# Edits to a minibinder against an HTH IS408-type domain-containing protein

The target is an HTH IS408-type domain-containing protein from Actinomycetes.

Target sequence: MVRKIQAKLVLRLRAQGLSGRAIARSQGMSRRSVSDVLDAARAVGVGWDDVAGKTDGEVYALLFPGRGERESVYEQPDWARVHRELARVGVTLRILHGEYADGCRRTGKPHMGYDRFCKLYAAYVQKLA

Starting binder sequence: MSDKEFAEYYRRSKRRLERELRRRGYKVLSAGEVADVVFNNPGRKPESFERLFKRAARRARKQ

Predicted complex (target, then binder):
């Protein structure tokens, strides 16, 4: 079970080079709890750079949206599709964001802005291979 | 280029851009702005650092 104050700390220690096992040992957390944070961060596409300025509660809500209930979560782009389409001549992140946003508007769902879209795509890219 | 090469290209470009912008006294770009600069290149093709830096510096000056 991950507490709100632990999510940001785990990401900070990972950025410093500690393994998930080392983080768990040093913080008295179960290895599963540490893995849950790291897996959630990978799934959302964020790292320490993205959360350093956020509060513990904001980080927790970003990583575990269903648990907070009141915290808004944007419809997630299909990053694999975005990556494939970007390889095509003439396709840009601005175009792909526009398509993502249009899709969200058609279904009445909130969408992220372009700046965050680019940032999260970059996070996705960094996890490839 | 492969996914691995593309990821490495992004990391190197970001690090170099941030270093050179700081060294020359430009304002810090957000992570999203840096990503936009580096990936604003259709076809996922690498660009020269000179082109990337020119684009980044233009954004940094405009605030």
């Amino acid at each position: 079970m991950v507490r709100k104050i632990q999510a940001k700390l785990v990401l900070r220690l990972r950025a410093q080079g500690l393994s998930g096992r080392a983080i768990a040992r040093s913080q008295g957390m179960s290895r599963r709890s540490v893995s849950d944070v790291l897996d959630a961060a990978r799934a959302v596409g964020v790292g320490w750079d993205d959360v350093a300025g956020k509060t513990d509660g904001e980080v927790y809500a970003l990583l575990f949206p269903g648990r907070g209930e009141r915290e808004s979560v944007y419809e997630q782009p299909d990053w694999a599709r975005v990556h494939r389409e970007l390889a095509r001549v003439g396709v840009t992140l601005r175009i792909l964001h526009g398509e993502y946003a249009d899709g969200c508007r058609r279904t009445g769902k909130p969408h992220m802005g372009y700046d965050r879209f680019c940032k999260l795509y970059a996070a996705y890219v960094q996890k490839l291979a | 280029m492969s996914d691995k090469e593309f990821a490495e290209y992004y990391r190197r470009s970001k690090r170099r851009l941030e270093r050179e912008l700081r060294r020359r006294g430009y304002k810090v770009l957000s992570a999203g702005e840096v990503a936009d600069v580096v990936f604003n290149n259709p076809g996922r093709k690498p660009e020269s650092f000179e082109r990337l830096f020119k684009r980044a510096a233009r954004r940094a000056r405009k605030q």

All structures and effects on binding described here are computed, not measured.

## 1. Glu33Lys and Arg44Tyr

This mutant ranks far lower than the starting design and has no reliable pose. Originally, the backbone of Glu33, in helix 2, hydrogen-bonds to target Asp115, while loop residue Arg44 hydrogen-bonds to target His83 and lies against Leu86 and Ala87. Tyrosine may be too rigid to follow arginine's path, but the charge reversal at position 33 could also be responsible.

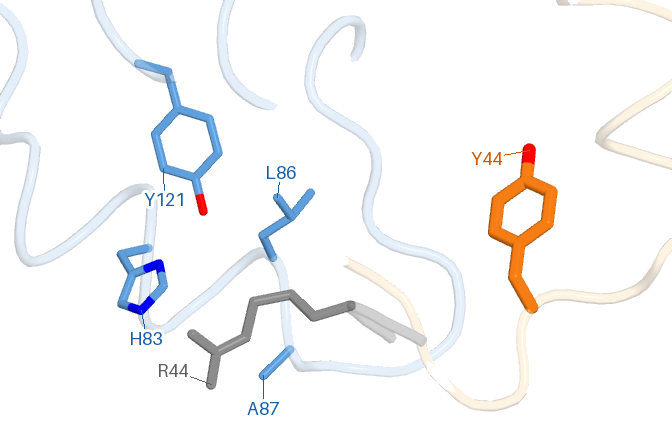
Arg44Tyr overlaid on the earlier pose near His83, Leu86, Ala87 and Tyr121, with the old side chain gray, the new one orange and target residues blue. The close-ups each come from a single predicted structure, whose polar contacts are dashed; only those that persist from model to model count as bonds in the text.

## 2. Pro46Glu

Pro46Glu leaves the ranking essentially unchanged and is not kept. Neither residue makes a persistent target contact from this loop position, which probably explains the tolerance.

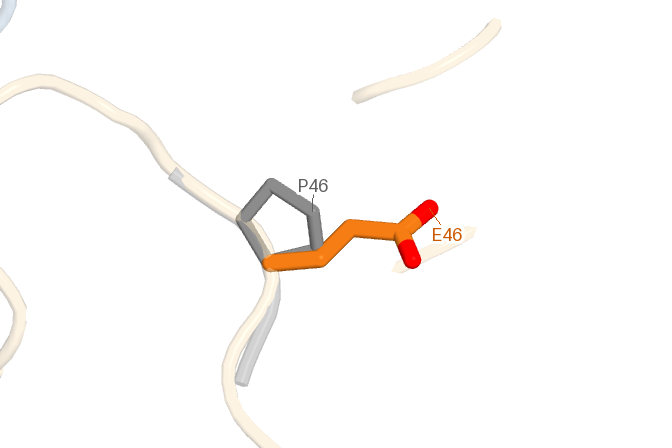
Pro46Glu, with no target residue close enough to draw.

## 3. Ser30Lys

Ser30Lys is predicted to impair binding. The loop serine hydrogen-bonds to target Asp115, whereas lysine finds no lasting partner despite its complementary charge. The bond from the binder's Glu33 backbone to Asp115 also disappears, suggesting that the short hydroxyl side chain helps position the start of helix 2.

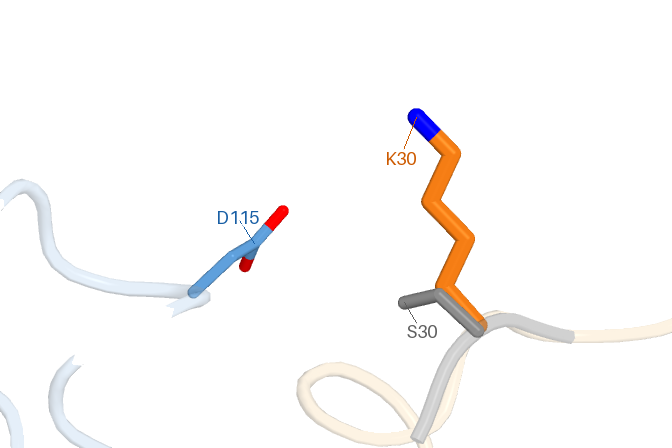
Ser30Lys beside target Asp115.

## 4. Gly32Glu

By the score, Gly32Glu is far inferior to the running best. Glycine, in helix 2, only grazes target Asp115, Cys118 and Lys119. Glutamate presses against Asp115 and forms a salt bridge with Lys119, and binder Gly43 gains a backbone bond to target Val91. However, binder Ser30 and Glu33 lose their bonds to Asp115, and Ala31 leaves Lys119. The added side chain appears to wedge apart surfaces that previously fitted closely.

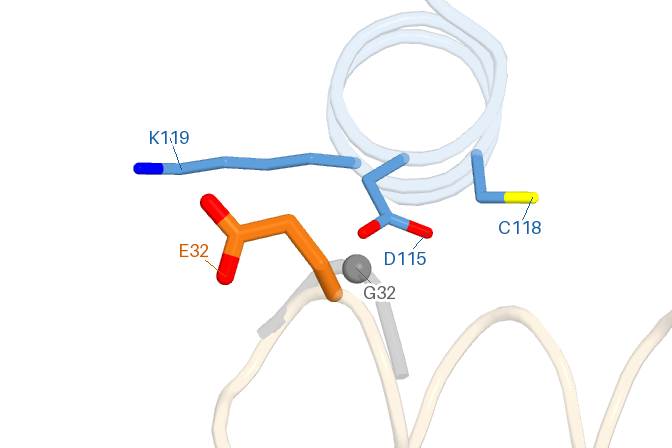
Gly32Glu with target Asp115, Cys118 and Lys119.

## 5. Gly32Leu and Gly43Ile

The pair ranks far lower, and its placement on the target is uncertain. Both glycines skim the surface: Gly32 near target Asp115, Cys118 and Lys119, and loop residue Gly43 near Leu86, Ala87, Arg88 and Val91. Branched side chains could crowd either site, and isoleucine also restricts the loop backbone.

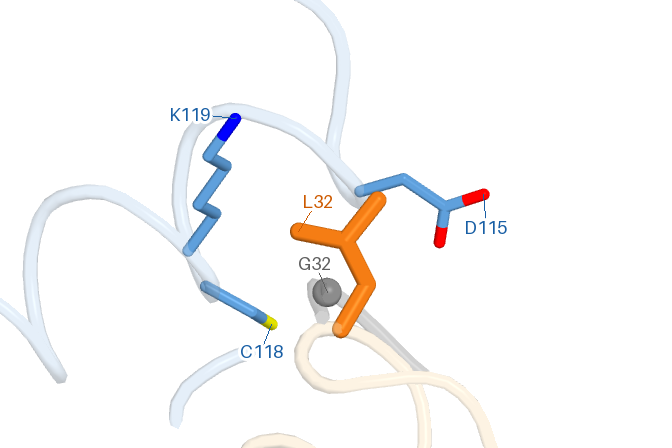
Gly32Leu with target Asp115, Cys118 and Lys119.

## 6. Ala7Leu

A large loss of binding is predicted for Ala7Leu. The helix 1 alanine rests on target Val125, and leucine extends this contact to Gln126 and Ala129. Meanwhile, binder Asp36 loses touch with target Cys118, so the extra bulk may disturb the seating of helix 2.

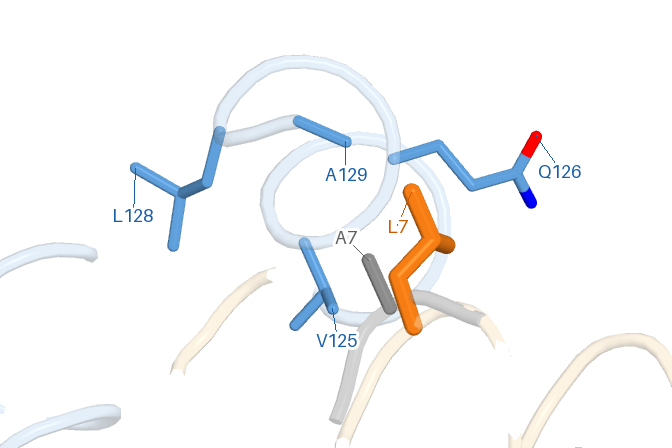
Ala7Leu with target Val125, Gln126, Leu128 and Ala129.

## 7. Glu5Ser and Asn40Ser

This mutant ranks higher and becomes the running best, carrying both serines forward. Neither position 5, in helix 1, nor position 40, in the loop after helix 2, contacts the target consistently before or after. The contacts therefore do not explain the gain, and neither edit can be credited alone.

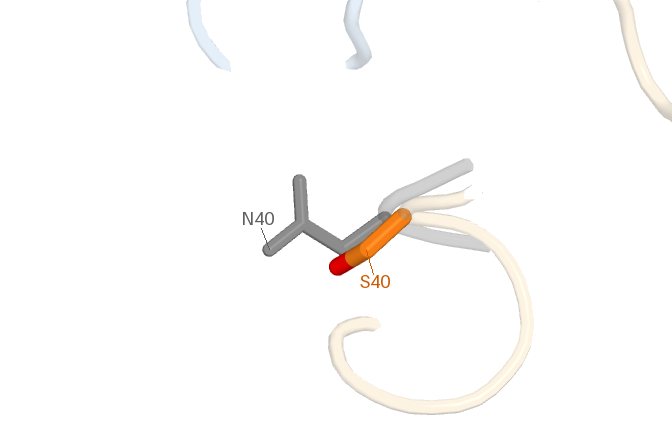
Asn40Ser, with no target residue within drawing range.

## 8. Phe39Ala and Arg44Ile

Together these edits are predicted to impair binding severely, and no dependable complex emerges. Phe39, in helix 2, covers a hydrophobic patch formed by target Leu93, Tyr121, Ala122 and Val125, which alanine is too small to fill. Isoleucine cannot reproduce the side-chain hydrogen bonding of Arg44 to target His83. Either loss could account for the result.

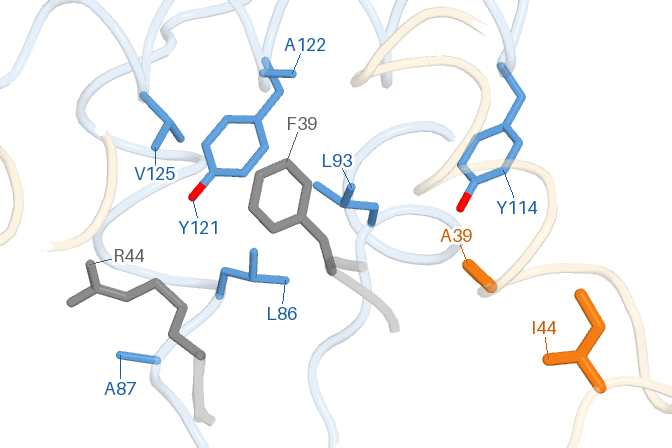
Phe39Ala and Arg44Ile overlaid on the earlier pose, near target Leu86, Ala87, Leu93, Tyr121 and Val125.

## 9. Asp3Glu

Although chemically conservative, Asp3Glu ranks far below the running best. Asp3, in helix 1, hydrogen-bonds to target His83 and touches Leu128. Glutamate touches both but lacks the bond, perhaps because its extra methylene misplaces the carboxylate.

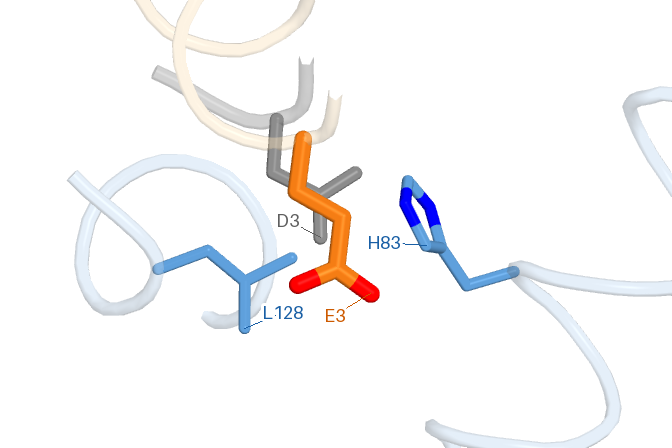
Asp3Glu with target His83 and Leu128.

## 10. Tyr10Glu and Ala35Gln

The score places this mutant as far inferior, and its pose is unresolved. Tyr10, in helix 1, lies against target Ala122 and Gln126, while Ala35, in helix 2, sits against Cys118. Trading an aromatic ring for a charge may remove useful packing, and glutamine may overfill the alanine's space; the effects cannot be separated.

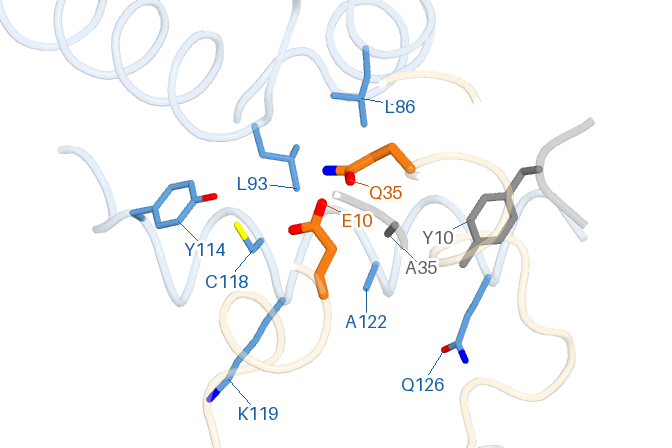
Tyr10Glu and Ala35Gln near target Cys118, Lys119, Ala122 and Gln126.

## 11. Lys4Leu

Lys4Leu ranks far lower. Leucine turns a glancing contact between helix 1 and target Ala129 into a firmer one, while binder Phe6 gains target Ala87 and Phe39 gains Leu86. In exchange, binder Ala7, Ala31 and Glu33 lose their respective contacts with target Val125, Lys119 and Asp115. The new hydrophobic contact may draw the binder into a poorer overall fit.

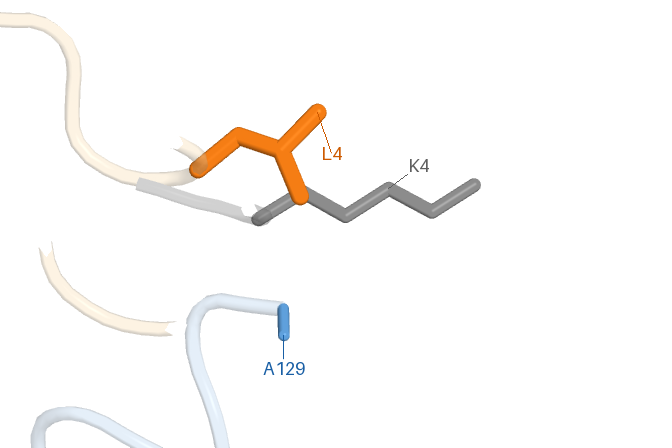
Lys4Leu beside target Ala129.

## 12. Val37Ile

Val37Ile is predicted to improve binding and joins the running best. Neither side chain engages the target consistently from this helix 2 position, but binder Gly43 gains a backbone hydrogen bond to target Val91. The extra methyl group may act indirectly, adjusting the binder's own packing and the following loop.

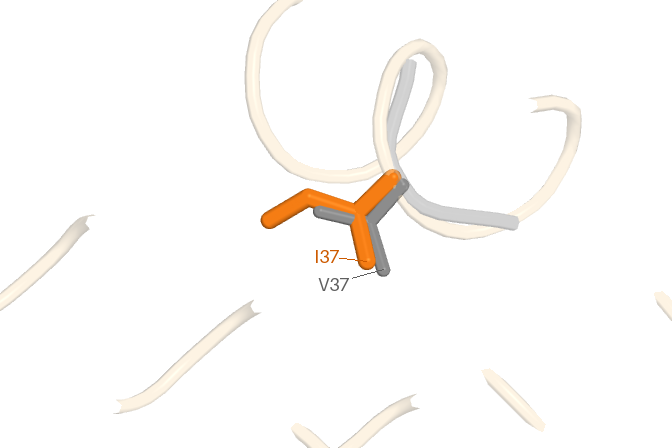
Val37Ile, with no target residue near enough to show.

## 13. Phe39Ser and Pro42Glu

This combination is far inferior by the score and cannot be placed reliably on the target. Serine removes the ring that covers target Leu93, Tyr121, Ala122 and Val125. Glutamate replaces a proline that rests against target Gly90 and probably stiffens the binder's loop. Both changes could contribute.

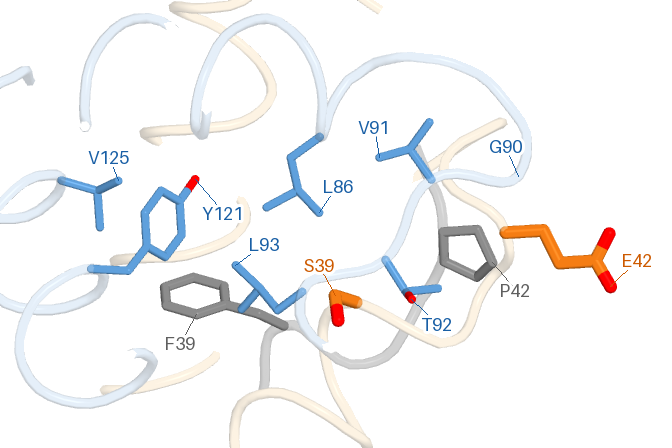
Phe39Ser and Pro42Glu near target Gly90, Leu93, Tyr121 and Val125.

## 14. Gly32Gln

Gly32Gln is predicted to impair binding greatly, leaving no well-defined pose. Glutamine is uncharged, yet like glutamate it fares badly where glycine approaches target Asp115, Cys118 and Lys119. Together with the leucine-containing mutant, this points to lack of room as the likely problem.

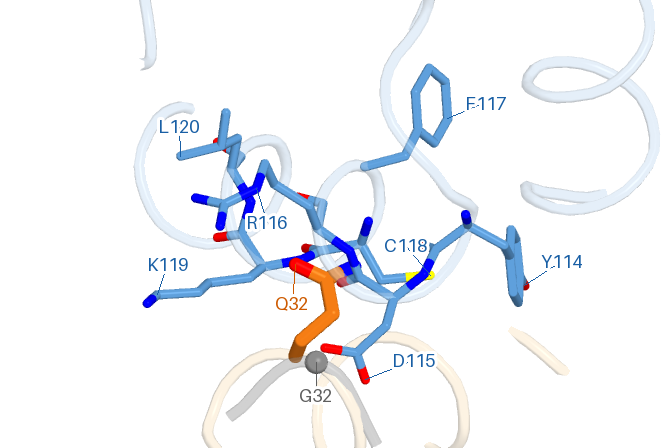
Gly32Gln overlaid on the earlier pose, near target Asp115, Cys118 and Lys119.

## 15. Phe6Leu

Phe6Leu is superior by the score and is carried forward. The helix 1 phenylalanine touches target His83 and Val125, whereas leucine, in a shifted pose, nestles against His83, Leu86 and Ala87. Binder Asp3 now lies against His83, bonds to it through a backbone hydrogen bond in place of the earlier one, and leaves Leu128. Binder Ala7 moves from target Val125 to Leu128. The smaller, still hydrophobic side chain seems to let the helix settle more favorably.

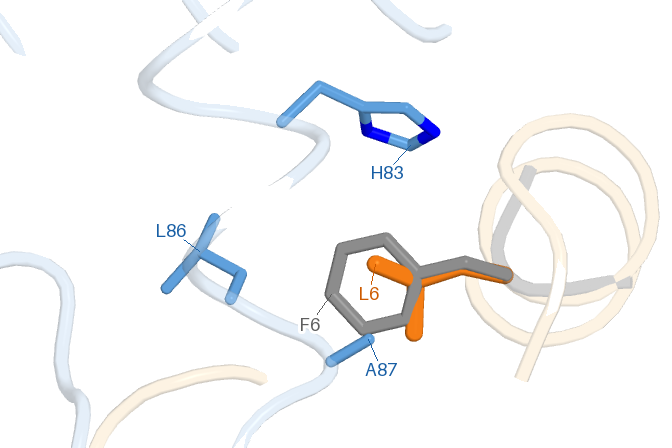
Phe6Leu with target His83, Leu86 and Ala87, the previous binder overlaid on the mutant's pose.

## 16. Ala35Trp

With Ala35Trp the design ranks far lower and lacks a trustworthy pose. Alanine now lies just at the edge of contact with target Leu93, Cys118, Tyr121 and Ala122. These largely nonpolar surroundings might suit an indole chemically, but probably leave too little space for one.

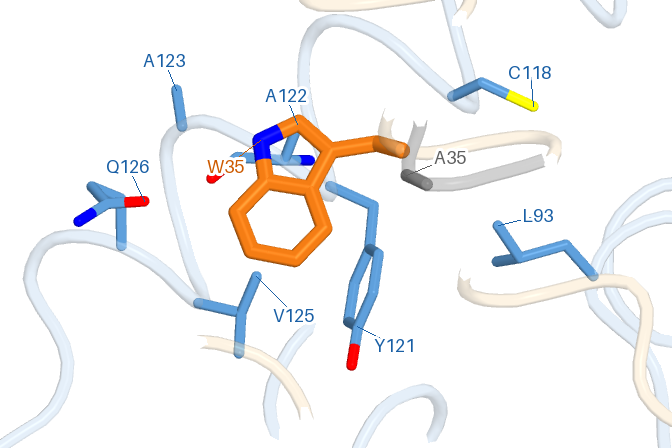
Ala35Trp overlaid on the earlier pose, near target Leu93, Cys118, Tyr121 and Ala122.

## 17. Phe39Glu and Lys45Leu

Much weaker binding is predicted for this mutant, whose position on the target is undetermined. In the running best, Phe39 contacts target Leu86, Leu93 and Tyr121 and shares a backbone hydrogen bond with Leu93. Loop residue Lys45 hydrogen-bonds to the backbone of target Leu86. Glutamate would put a charge into a hydrophobic patch, and leucine lacks lysine's amino group, so either edit could be costly.

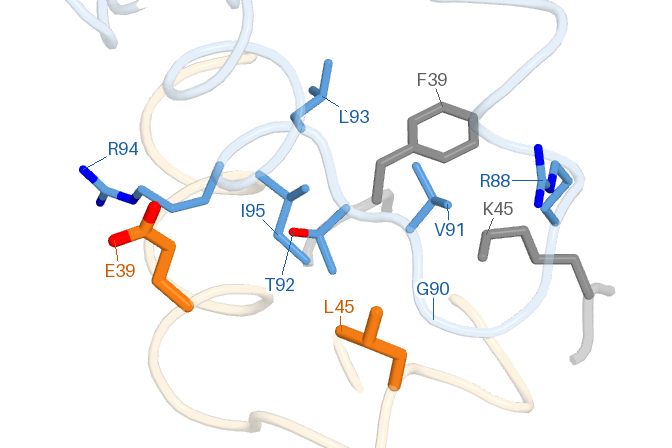
Phe39Glu and Lys45Leu overlaid on the earlier pose, near target Arg88, Val91, Thr92 and Leu93.

## 18. Asp3Leu

Asp3Leu ranks far below the running best. Leucine touches target His83, Val125 and Leu128, but the backbone bond to His83 is lost and the pose shifts. Binder Leu6 abandons target His83, Leu86 and Ala87 for Val125, while Ser30 and Ala31 regain target Asp115 and Lys119. As with glutamate, a larger residue here seems to cost the His83 bond, which the added contacts do not offset.

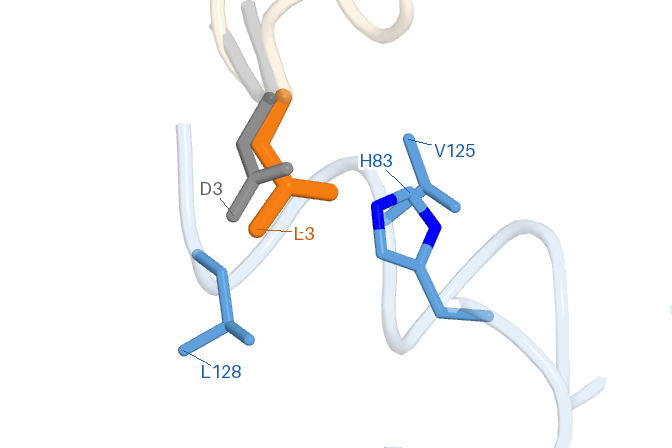
Asp3Leu with target His83, Val125 and Leu128, the previous binder overlaid on the mutant's pose.

## Final design and what the target favors

The best design, mutant 15, combines Glu5Ser, Phe6Leu, Val37Ile and Asn40Ser. It ranks far higher than the start, and its interface is predicted with confidence.

Final binder sequence: MSDKSLAEYYRRSKRRLERELRRRGYKVLSAGEVADIVFSNPGRKPESFERLFKRAARRARKQ

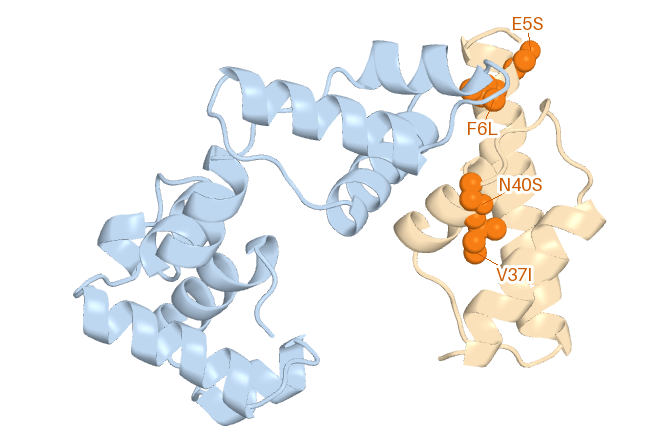
The final complex, with the target pale blue, the binder pale orange and the side chains that differ from the start as orange spheres.

The predictions favor hydrophobic side chains of well-matched size at the center of the interface. Binder position 6 does better with leucine than phenylalanine, fitting against target His83, Leu86 and Ala87. Phe39 covers target Leu86, Leu93 and Tyr121, and Tyr10 covers Ala122 and Val125. Both rings appear worth keeping, although they are only ever replaced alongside another edit.

Hydrogen bonds surround this core. Binder Asp3 engages target His83 and is favored over glutamate or leucine. Binder Asp36 bonds to target Tyr114, Arg11 to the backbone of Val125, Gln126 and Leu128, and Lys45 to the backbone of Leu86. Binder Phe39 and Pro42 pair backbone to backbone with target Leu93 and Gly90, respectively.

The predictions disfavor added bulk at binder Ala7, Gly32 and Ala35, leucine in place of Lys4, and lysine in place of Ser30. Pairs of edits that remove Arg44 also fare poorly. Above all, they favor preserving the overall fit: a new salt bridge or hydrophobic contact can displace existing interactions, while modest changes away from the interface, such as Val37Ile, can help.